Working through edits to a minibinder for a GlxA family regulator

The target is a protein from Actinomycetes annotated as "Transcriptional regulator GlxA family with amidase domain"; the sequence used here may be one domain of it.

Target sequence: MANSVARRLVMPPHRPGGQAQFVAAPVQVEGEHVLAELMAWALGRLERPLTVADLARRANMSPRHLGRQFRSVSGQAPLQWLLAQRVRRAQELLESTGESVESVARSTGMGTATTLRRQFKRVVGVTPDTYRRSFRGAL

Starting minibinder sequence: HDDHDGDDSRRERRIRFMLLQDFLVELQRMKDSGASRRELRRYAREFIEYAGDYFSPEMLRFILRL

Backbone model:
Amino acid sequence: MANSVARRLVMPPHRPGGQAQFVAAPVQVEGEHVLAELMAWALGRLERPLTVADLARRANMSPRHLGRQFRSVSGQAPLQWLLAQRVRRAQELLESTGESVESVARSTGMGTATTLRRQFKRVVGVTPDTYRRSFRGAL
Amino acid sequence: HDDHDGDDSRRERRIRFMLLQDFLVELQRMKDSGASRRELRRYAREFIEYAGDYFSPEMLRFILRL
């Protein structure tokens, strides 16, 4: 169990216990709790088609309200965030399995290998095939 | 201009978002790999011990129930 936190750390936390202003600030329950629940829900369903309307309905918000809230906390639109998660899942599959690019595209909700290649290269900077090769020691 | 206060508030929100995102991503990976409820709760407790000061008590309860 030595490295579950260390593998994925976003560091450093700057304000544990020492900065009373942010520790004391009230957290808006509807904004953060609702978005956290939405994120958890979406992460379990990346392979499925998800629209802004689907996300908004799940969050019990209008699409405009969802976009504003999500951008406020994350700096991203909801669908931009979803794409980033799909690319991250694709990176994991390319690293840990031998699945074809077509299969990875379906598993991550990209639909087609063409779409996966385009979005993956835009976000990661290399193609899925190049990524797999460099991660597995191939050049 | 109080850009410092606004920037600090935005930075704090982004740090909370990034910590929460990383937690939820790993939690989902563990679920997809067949992790038990005990393993998931243990991971959630480890996360709270590490980053819990960033979150309200209500958010901590939510984290423990995922």

Every structure described here is a computer model, and whether an edit strengthens, weakens or preserves binding is likewise a computed judgment, not a measurement.

Evaluate how F62→W, an edit in the binder's helix 3, affects the binder compared with the working design, which for now is the starting design. It probably outperforms it, so W62 is carried forward. F62 packs against the target's H33, A36 and E37. W62 keeps all three and adds the target's A40, while the binder's M59 gives up its packing on the target's E32 as the modelled pose shifts. A plausible reason for the gain is size: tryptophan offers a larger aromatic surface to this part of the target.

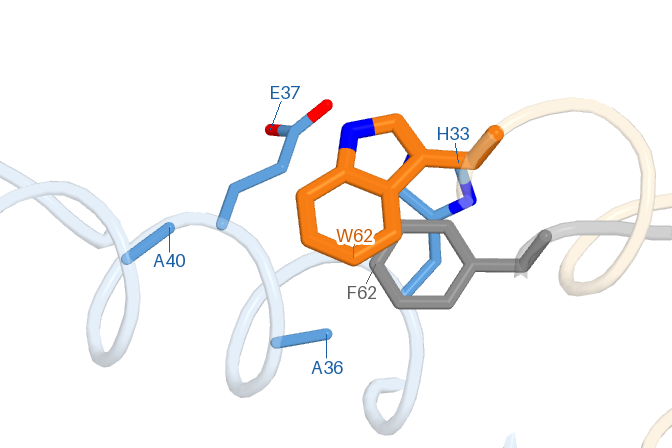
Close-up of F62→W, with the old side chain in gray, the new one in orange and the target's H33, A36, E37 and A40 in blue. Throughout, dashed lines are the polar contacts of just the one model drawn; only those that persist from model to model count as bonds in the text.

Could I trouble you to assess whether E49→D plus Y50→F, neighbors in the binder's helix 2, make a better or a worse binder? Neither, by the prediction; it stays comparable, and the working design keeps E49 and Y50. E49 has no steady contact with the target, and neither does D49. Y50 packs on the target's L9, and F50 loses that contact in a slightly different pose. Since the loss costs nothing visible, the L9 contact probably contributes little.

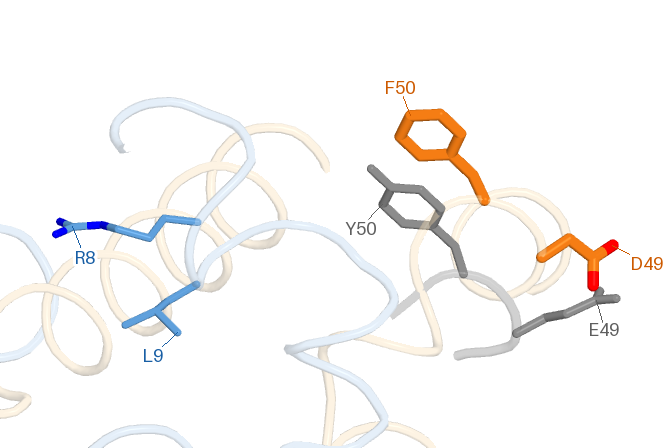
Close-up of E49→D and Y50→F, with the target's R8 and L9 drawn.

Tag the F17→Y variant, which changes one residue in the binder's helix 1, with one of: better, worse, tie. Worse, and by a wide margin in the prediction, so F17 stays. In the working design F17 packs against the target's M39, F70, V73, S74 and W81, a mostly greasy group. With Y17 the model no longer settles on a trustworthy placement, so there are no new contacts to read. The two side chains differ only by a hydroxyl, and the likely trouble is that this polar group suits such greasy surroundings poorly.

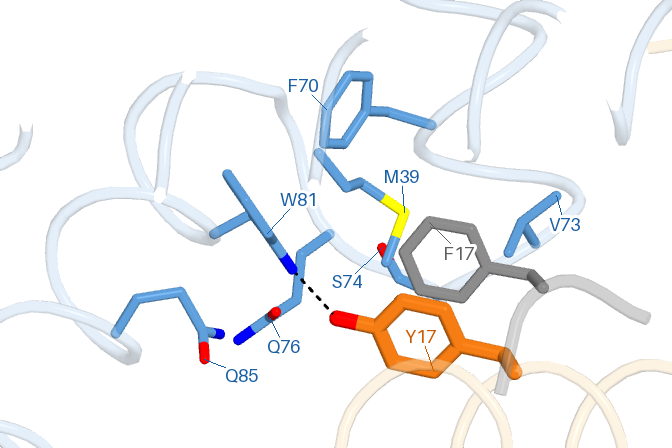
Close-up of F17→Y, with the target's M39, F70, V73, S74, Q76, W81 and Q85 drawn.

Would a variant with Q21→T in helix 1 and R45→E in helix 2 bind the target weaker than the working design, or stronger? Stronger, most likely, and both edits join the working design. Q21 packs on the target's M39 and hydrogen-bonds to its W81 and Q85. T21 keeps the hydrogen bond to W81 and packs on that residue too, but gives up M39 and Q85. Around it the pose shifts: the binder's L20 now packs on M39, and M59 regains the target's E32. Perhaps the smaller threonine leaves M39 to the greasy L20, a better match. R45 and E45 both lack steady target contacts, but as the edits arrive together, the gain can't be assigned to either one.

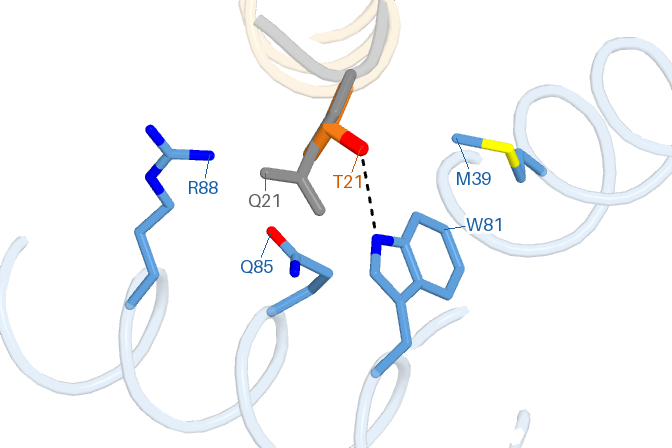
Close-up of Q21→T, the old binder laid onto the new pose, with the target's M39, W81, Q85 and R88 drawn.

What happens to binding of the target when the binder carries E49→L in helix 2 and W62→K in helix 3? Binding probably deteriorates, and sharply; neither edit is kept. W62 packs on the target's H33, A36 and E37 and hydrogen-bonds to E37. K62 holds on to H33 and forms a salt bridge with E37, but loses A36. Elsewhere E58 picks up packing on H33, the backbone of M59 hydrogen-bonds to H33, and R13 loses its packing on the target's V73. One reading is that a charge pair with E37 doesn't repay the lost aromatic surface. L49, like E49, has no steady target contact, yet its share of the damage remains unknown.

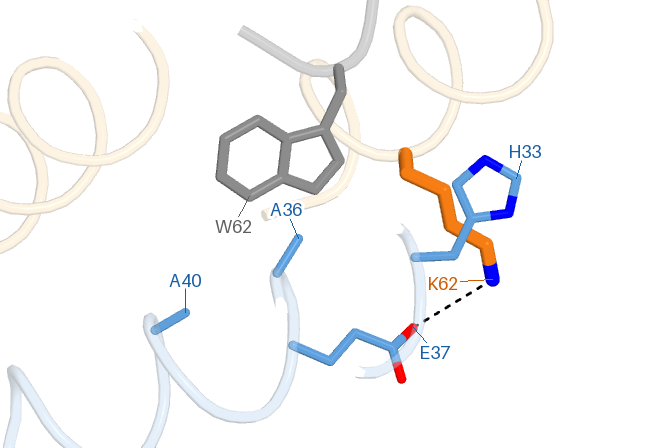
Close-up of W62→K, with the target's H33, A36, E37 and A40 drawn.

Which direction does binding move with L20→Y and T21→K, side by side in helix 1? Downward, and steeply, according to the prediction, so the working design retains L20 and T21. L20 packs on the target's A36 and M39, while T21 packs on W81 and hydrogen-bonds to it. Neither replacement can be placed with confidence. Both new side chains are much larger, and K21 also brings a positive charge, so crowding is a fair guess. Which of the two does more harm can't be told.

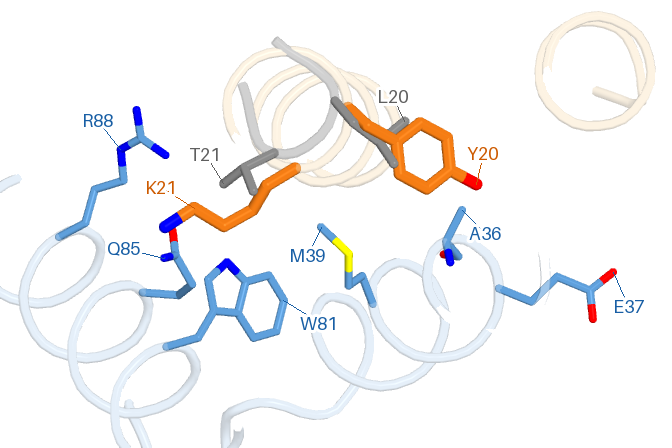
Close-up of L20→Y and T21→K, the variant laid onto the earlier design's pose, with the target's A36, E37, M39, W81, Q85 and R88 drawn.

Evaluate how L24→I, in the middle of helix 1, affects this binder compared with the working design. It probably underperforms it badly, and L24 is retained. The contacts give little warning: L24 packs on the target's M39 and A40, and I24 keeps both while adding L43. The two side chains have the same atoms and the same greasy character, differing only in where they branch. The pose does shift, but the contacts don't explain so large a predicted loss. The lesson is that a longer contact list needn't mean a better binder.

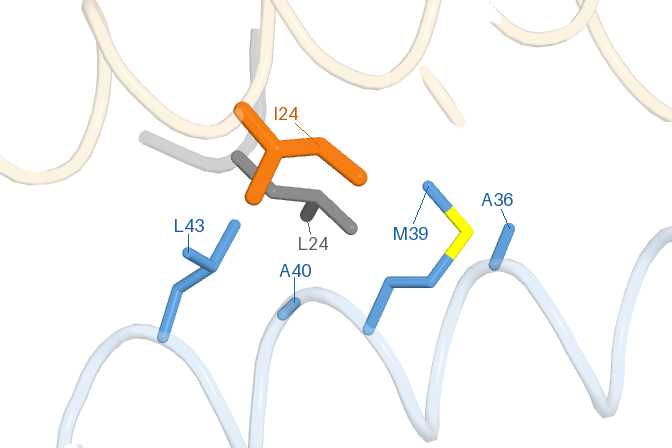
Close-up of L24→I, with the target's A36, M39, A40 and L43 drawn.

Could I trouble you to assess whether R29→L, further along helix 1, turns this binder into a better or a worse one? A much worse binder, the prediction says, and R29 remains. R29 forms a salt bridge with the target's E92. L29 still lies against E92, but only by packing, and the pose moves. Leucine has no charge to offer a negatively charged partner, which probably makes it a poor substitute here.

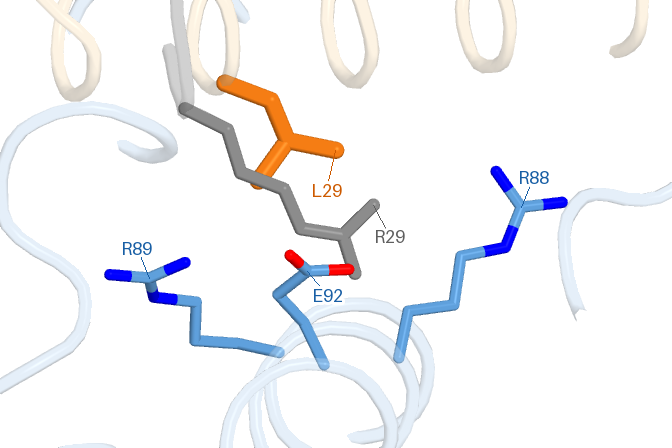
Close-up of R29→L, with the target's R88, R89 and E92 drawn.

Tag the variant carrying V25→A in helix 1 and L60→V in helix 3 with one of: better, worse, tie. Tie, as predicted; the working design goes on unchanged. V25 packs on the target's L43 and R88, and the shorter A25 reaches only R88. L60 has no steady target contact before or after its edit. As the pose shifts, R29 loses its salt bridge with E92, and the binder's E26 comes close to that same E92, negative beside negative. None of this looks helpful, so the contacts alone don't show why the variant holds level. It does suggest that losing the R29 salt bridge needn't be ruinous in itself.

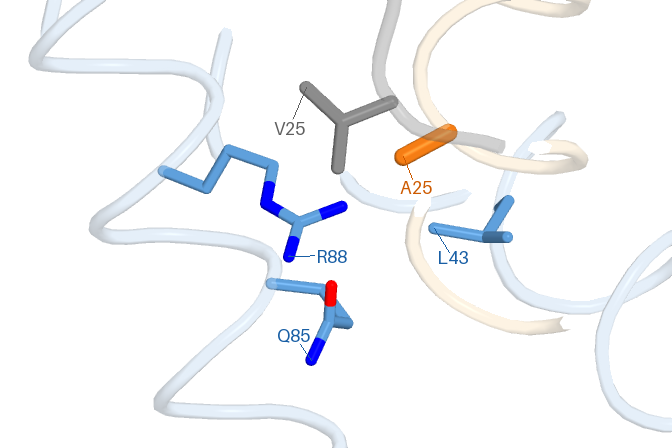
Close-up of V25→A in the variant that also carries L60→V, with the target's L43, Q85 and R88 drawn.

Would a variant with R14→K and V25→N, both in helix 1, bind the target weaker than the working design, or stronger? Weaker, most likely, and by a lot, so R14 and V25 stay. R14 packs on the target's S74, whereas K14 hardly makes contact with it. N25 keeps the packing of V25 on L43 and R88 and even adds a hydrogen bond to the target's Q85. Meanwhile R13 loses V73, and R29 loses its salt bridge with E92. A polar asparagine may sit less comfortably than valine against the greasy L43, but the paired edits leave the blame open.

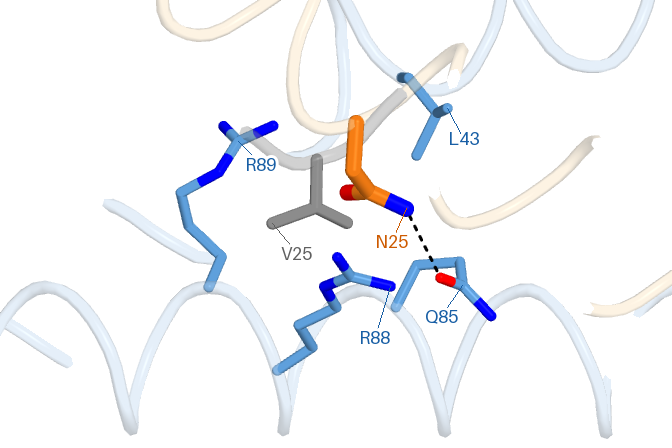
Close-up of V25→N, with the target's L43, Q85, R88 and R89 drawn.

What happens to binding of the target when the binder carries L24→F in helix 1 and M59→Y in helix 3? Binding probably deteriorates severely, and both original residues are kept. L24 packs on the target's M39 and A40, and M59 packs on E32, H33 and A36. In the variant neither new side chain has a placement worth trusting. Both edits put a bulky aromatic ring where a slimmer greasy chain was, so poor fit is a reasonable suspicion, though the two effects can't be separated.

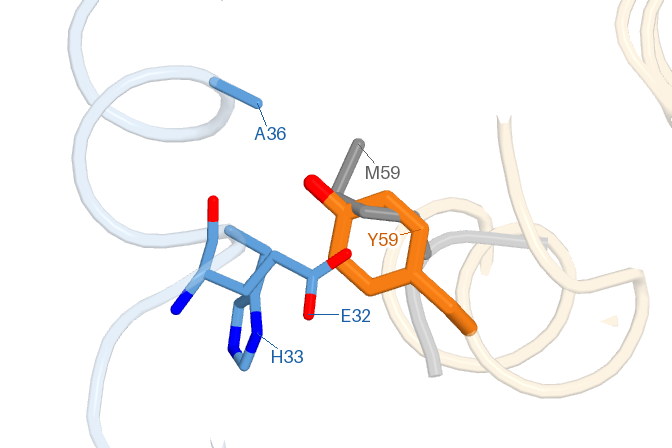
Close-up of M59→Y, the variant laid onto the earlier design's pose, with the target's E32, H33 and A36 drawn.

Which direction does binding move with F17→K and Q28→R, two edits in helix 1? Downward by a long way, the prediction suggests; neither goes forward. F17 is the residue packed against the target's M39, F70, V73, S74 and W81, and Q28 packs on L43 and G44. The model finds no dependable position for either replacement. A positively charged lysine is an unlikely match for the greasy group around F17, where even a tyrosine is predicted to fail. What R28 adds to the loss is unresolved.

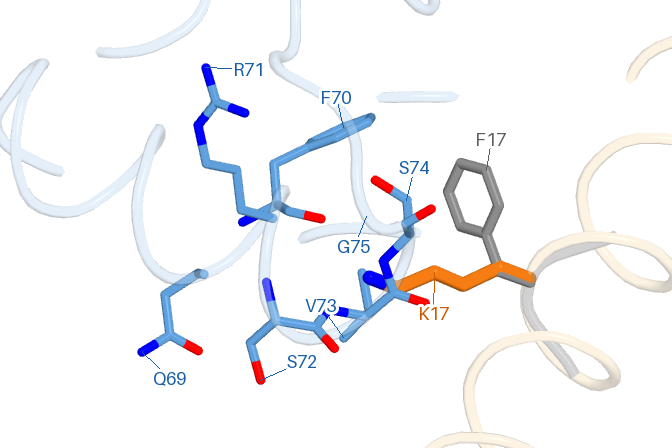
Close-up of F17→K, the variant laid onto the earlier design's pose, with the target's Q69, F70, R71, S72, V73, S74 and G75 drawn.

Evaluate how V25→A in helix 1, this time joined by I63→V in helix 3, affects the binder compared with the working design. It probably underperforms it, and heavily, so V25 and I63 both stay. As before, A25 keeps R88 but loses L43, and R29 loses its salt bridge with E92. I63 touches nothing steadily on the target, and nor does V63. The same V25→A came out level beside L60→V, so suspicion leans toward I63→V, perhaps through packing inside the binder. That is only an inference, because I63→V is never tried alone.

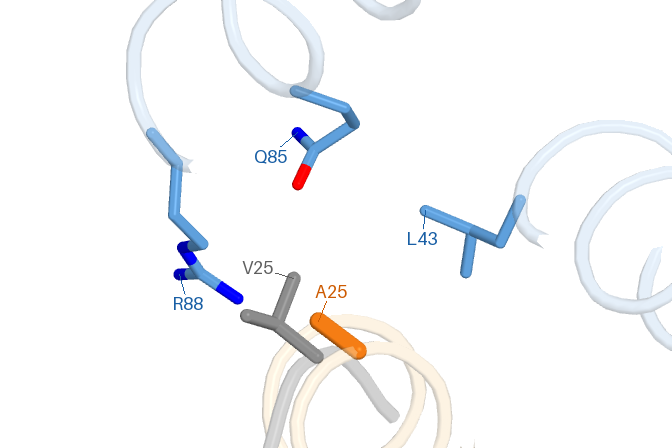
Close-up of V25→A in the variant that also carries I63→V, with the target's L43, Q85 and R88 drawn.

Could I trouble you to assess whether E49→T, a lone edit in helix 2, makes a better or a worse binder? Neither, most likely; it stays comparable, and E49 is left in place. Neither E49 nor T49 has a steady contact with the target, though the pose shifts a little. With no partner to lose, swapping a charged side chain for a small polar one probably matters little. This doesn't clear the greasy L49 tried earlier, which is a different kind of change.

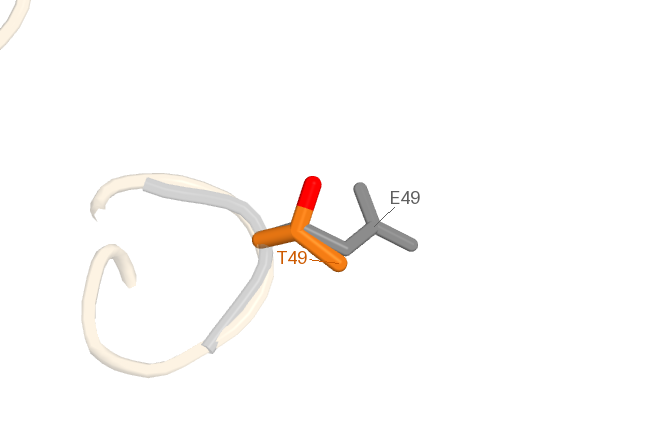
Close-up of E49→T, the old binder laid onto the new pose, with no target residue close enough to be drawn.

Tag the variant with R13→K near the start of helix 1 and L60→A in helix 3 with one of: better, worse, tie. Tie, by prediction, so the working design keeps R13 and L60. R13 hydrogen-bonds to the backbone of the target's S72 and packs on V73. K13 also hydrogen-bonds to S72 and packs on V73, and lysine carries the same positive charge, which probably explains why little changes. L60 and A60 both lack steady target contacts. In the shifted pose, the binder's Y54 gains packing on the target's P13.

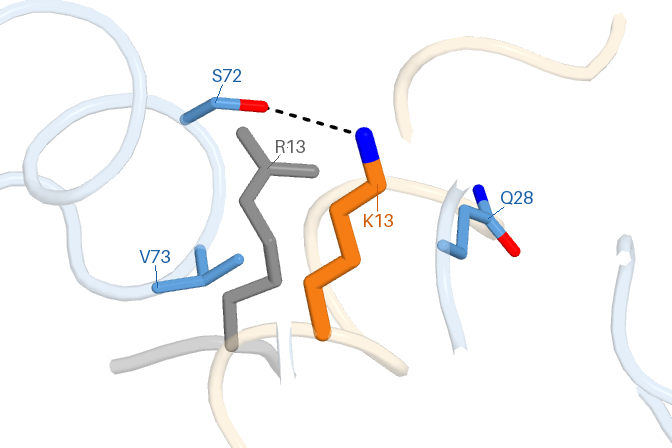
Close-up of R13→K, with the target's Q28, S72 and V73 drawn.

Would a variant with E12→Q in helix 1 and Y54→Q in helix 2 bind the target weaker than the working design, or stronger? Probably neither; roughly equal, and neither edit is adopted. E12 and Q12 have no steady target contact. Y54 only grazes the target's R15, and Q54 loses even that. The pose shifts, and the binder's R29 ends up near the target's R8, positive beside positive. With so little contact at either position to begin with, a level result is unsurprising.

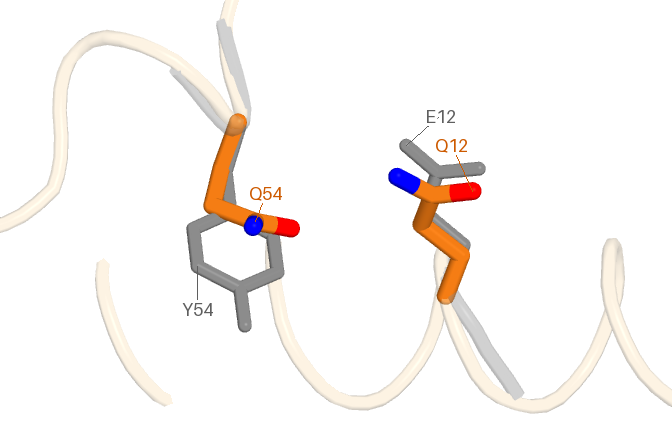
Close-up of E12→Q and Y54→Q, the old binder laid onto the new pose, with no target residue close enough to be drawn.

What happens to binding of the target when the binder carries D22→Q in helix 1 and M59→A in helix 3? Binding probably falls dramatically, and D22 and M59 are retained. D22 forms a salt bridge with the target's R88, while M59 packs on E32, H33 and A36. Neither Q22 nor A59 can be placed reliably. Glutamine has no charge to pair with R88, and alanine offers far less greasy surface than methionine. Either could matter, and the pair doesn't say which.

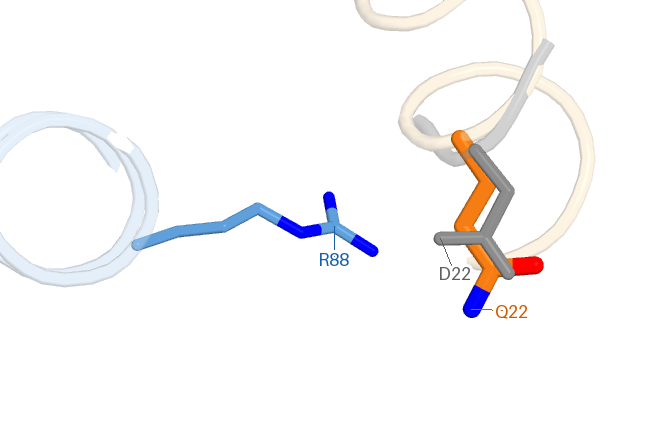
Close-up of D22→Q, the variant laid onto the earlier design's pose, with the target's R88 drawn.

The best design overall is therefore the starting binder with F62→W, Q21→T and R45→E, and it is predicted to bind better than the start.

Final binder sequence: HDDHDGDDSRRERRIRFMLLTDFLVELQRMKDSGASRRELRRYAEEFIEYAGDYFSPEMLRWILRL

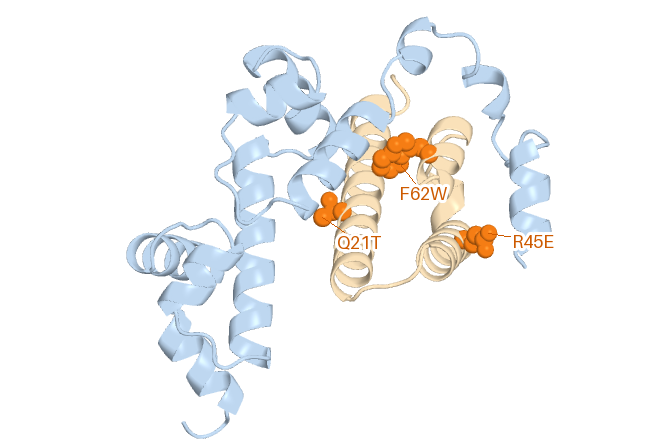
The whole final complex, with the target in pale blue, the binder in pale orange, and the side chains that differ from the start as orange spheres.

What does this target want from a binder? The predictions favor a greasy face on helix 1, set against the target's A36, M39, A40, L43, F70, V73 and W81. Position 17 wants a plain phenylalanine: a hydroxyl alone is predicted to spoil it, and lysine fails in company with Q28→R. Position 24 wants leucine, since even isoleucine does badly by itself. L20 and M59 look worth keeping, though they are tested only in pairs. Position 62, on helix 3, favors a broad aromatic, with tryptophan ahead of phenylalanine; lysine does poorly there, but alongside E49→L.

Charges appear to help at the edges. An arginine at 29 suits the target's E92 and shouldn't become leucine, although one variant stays level without that salt bridge. D22 opposite R88 is a sensible charge to keep, with the doubt that its only test also changes M59. At 13, lysine seems able to stand in for arginine. Threonine at 21 belongs to a winning pair, while lysine there belongs to a losing one.

Position 25 is less settled: alanine holds level in one pair and fails in another, and asparagine fails alongside R14→K. Positions 12, 49, 50, 54 and 60 tolerate the mild changes tried, so they offer room to vary, but little sign of gain. What the predictions advise against is polar or charged groups in the greasy center, added bulk along helix 1, and the assumption that a residue without target contacts, such as I63, is free to change.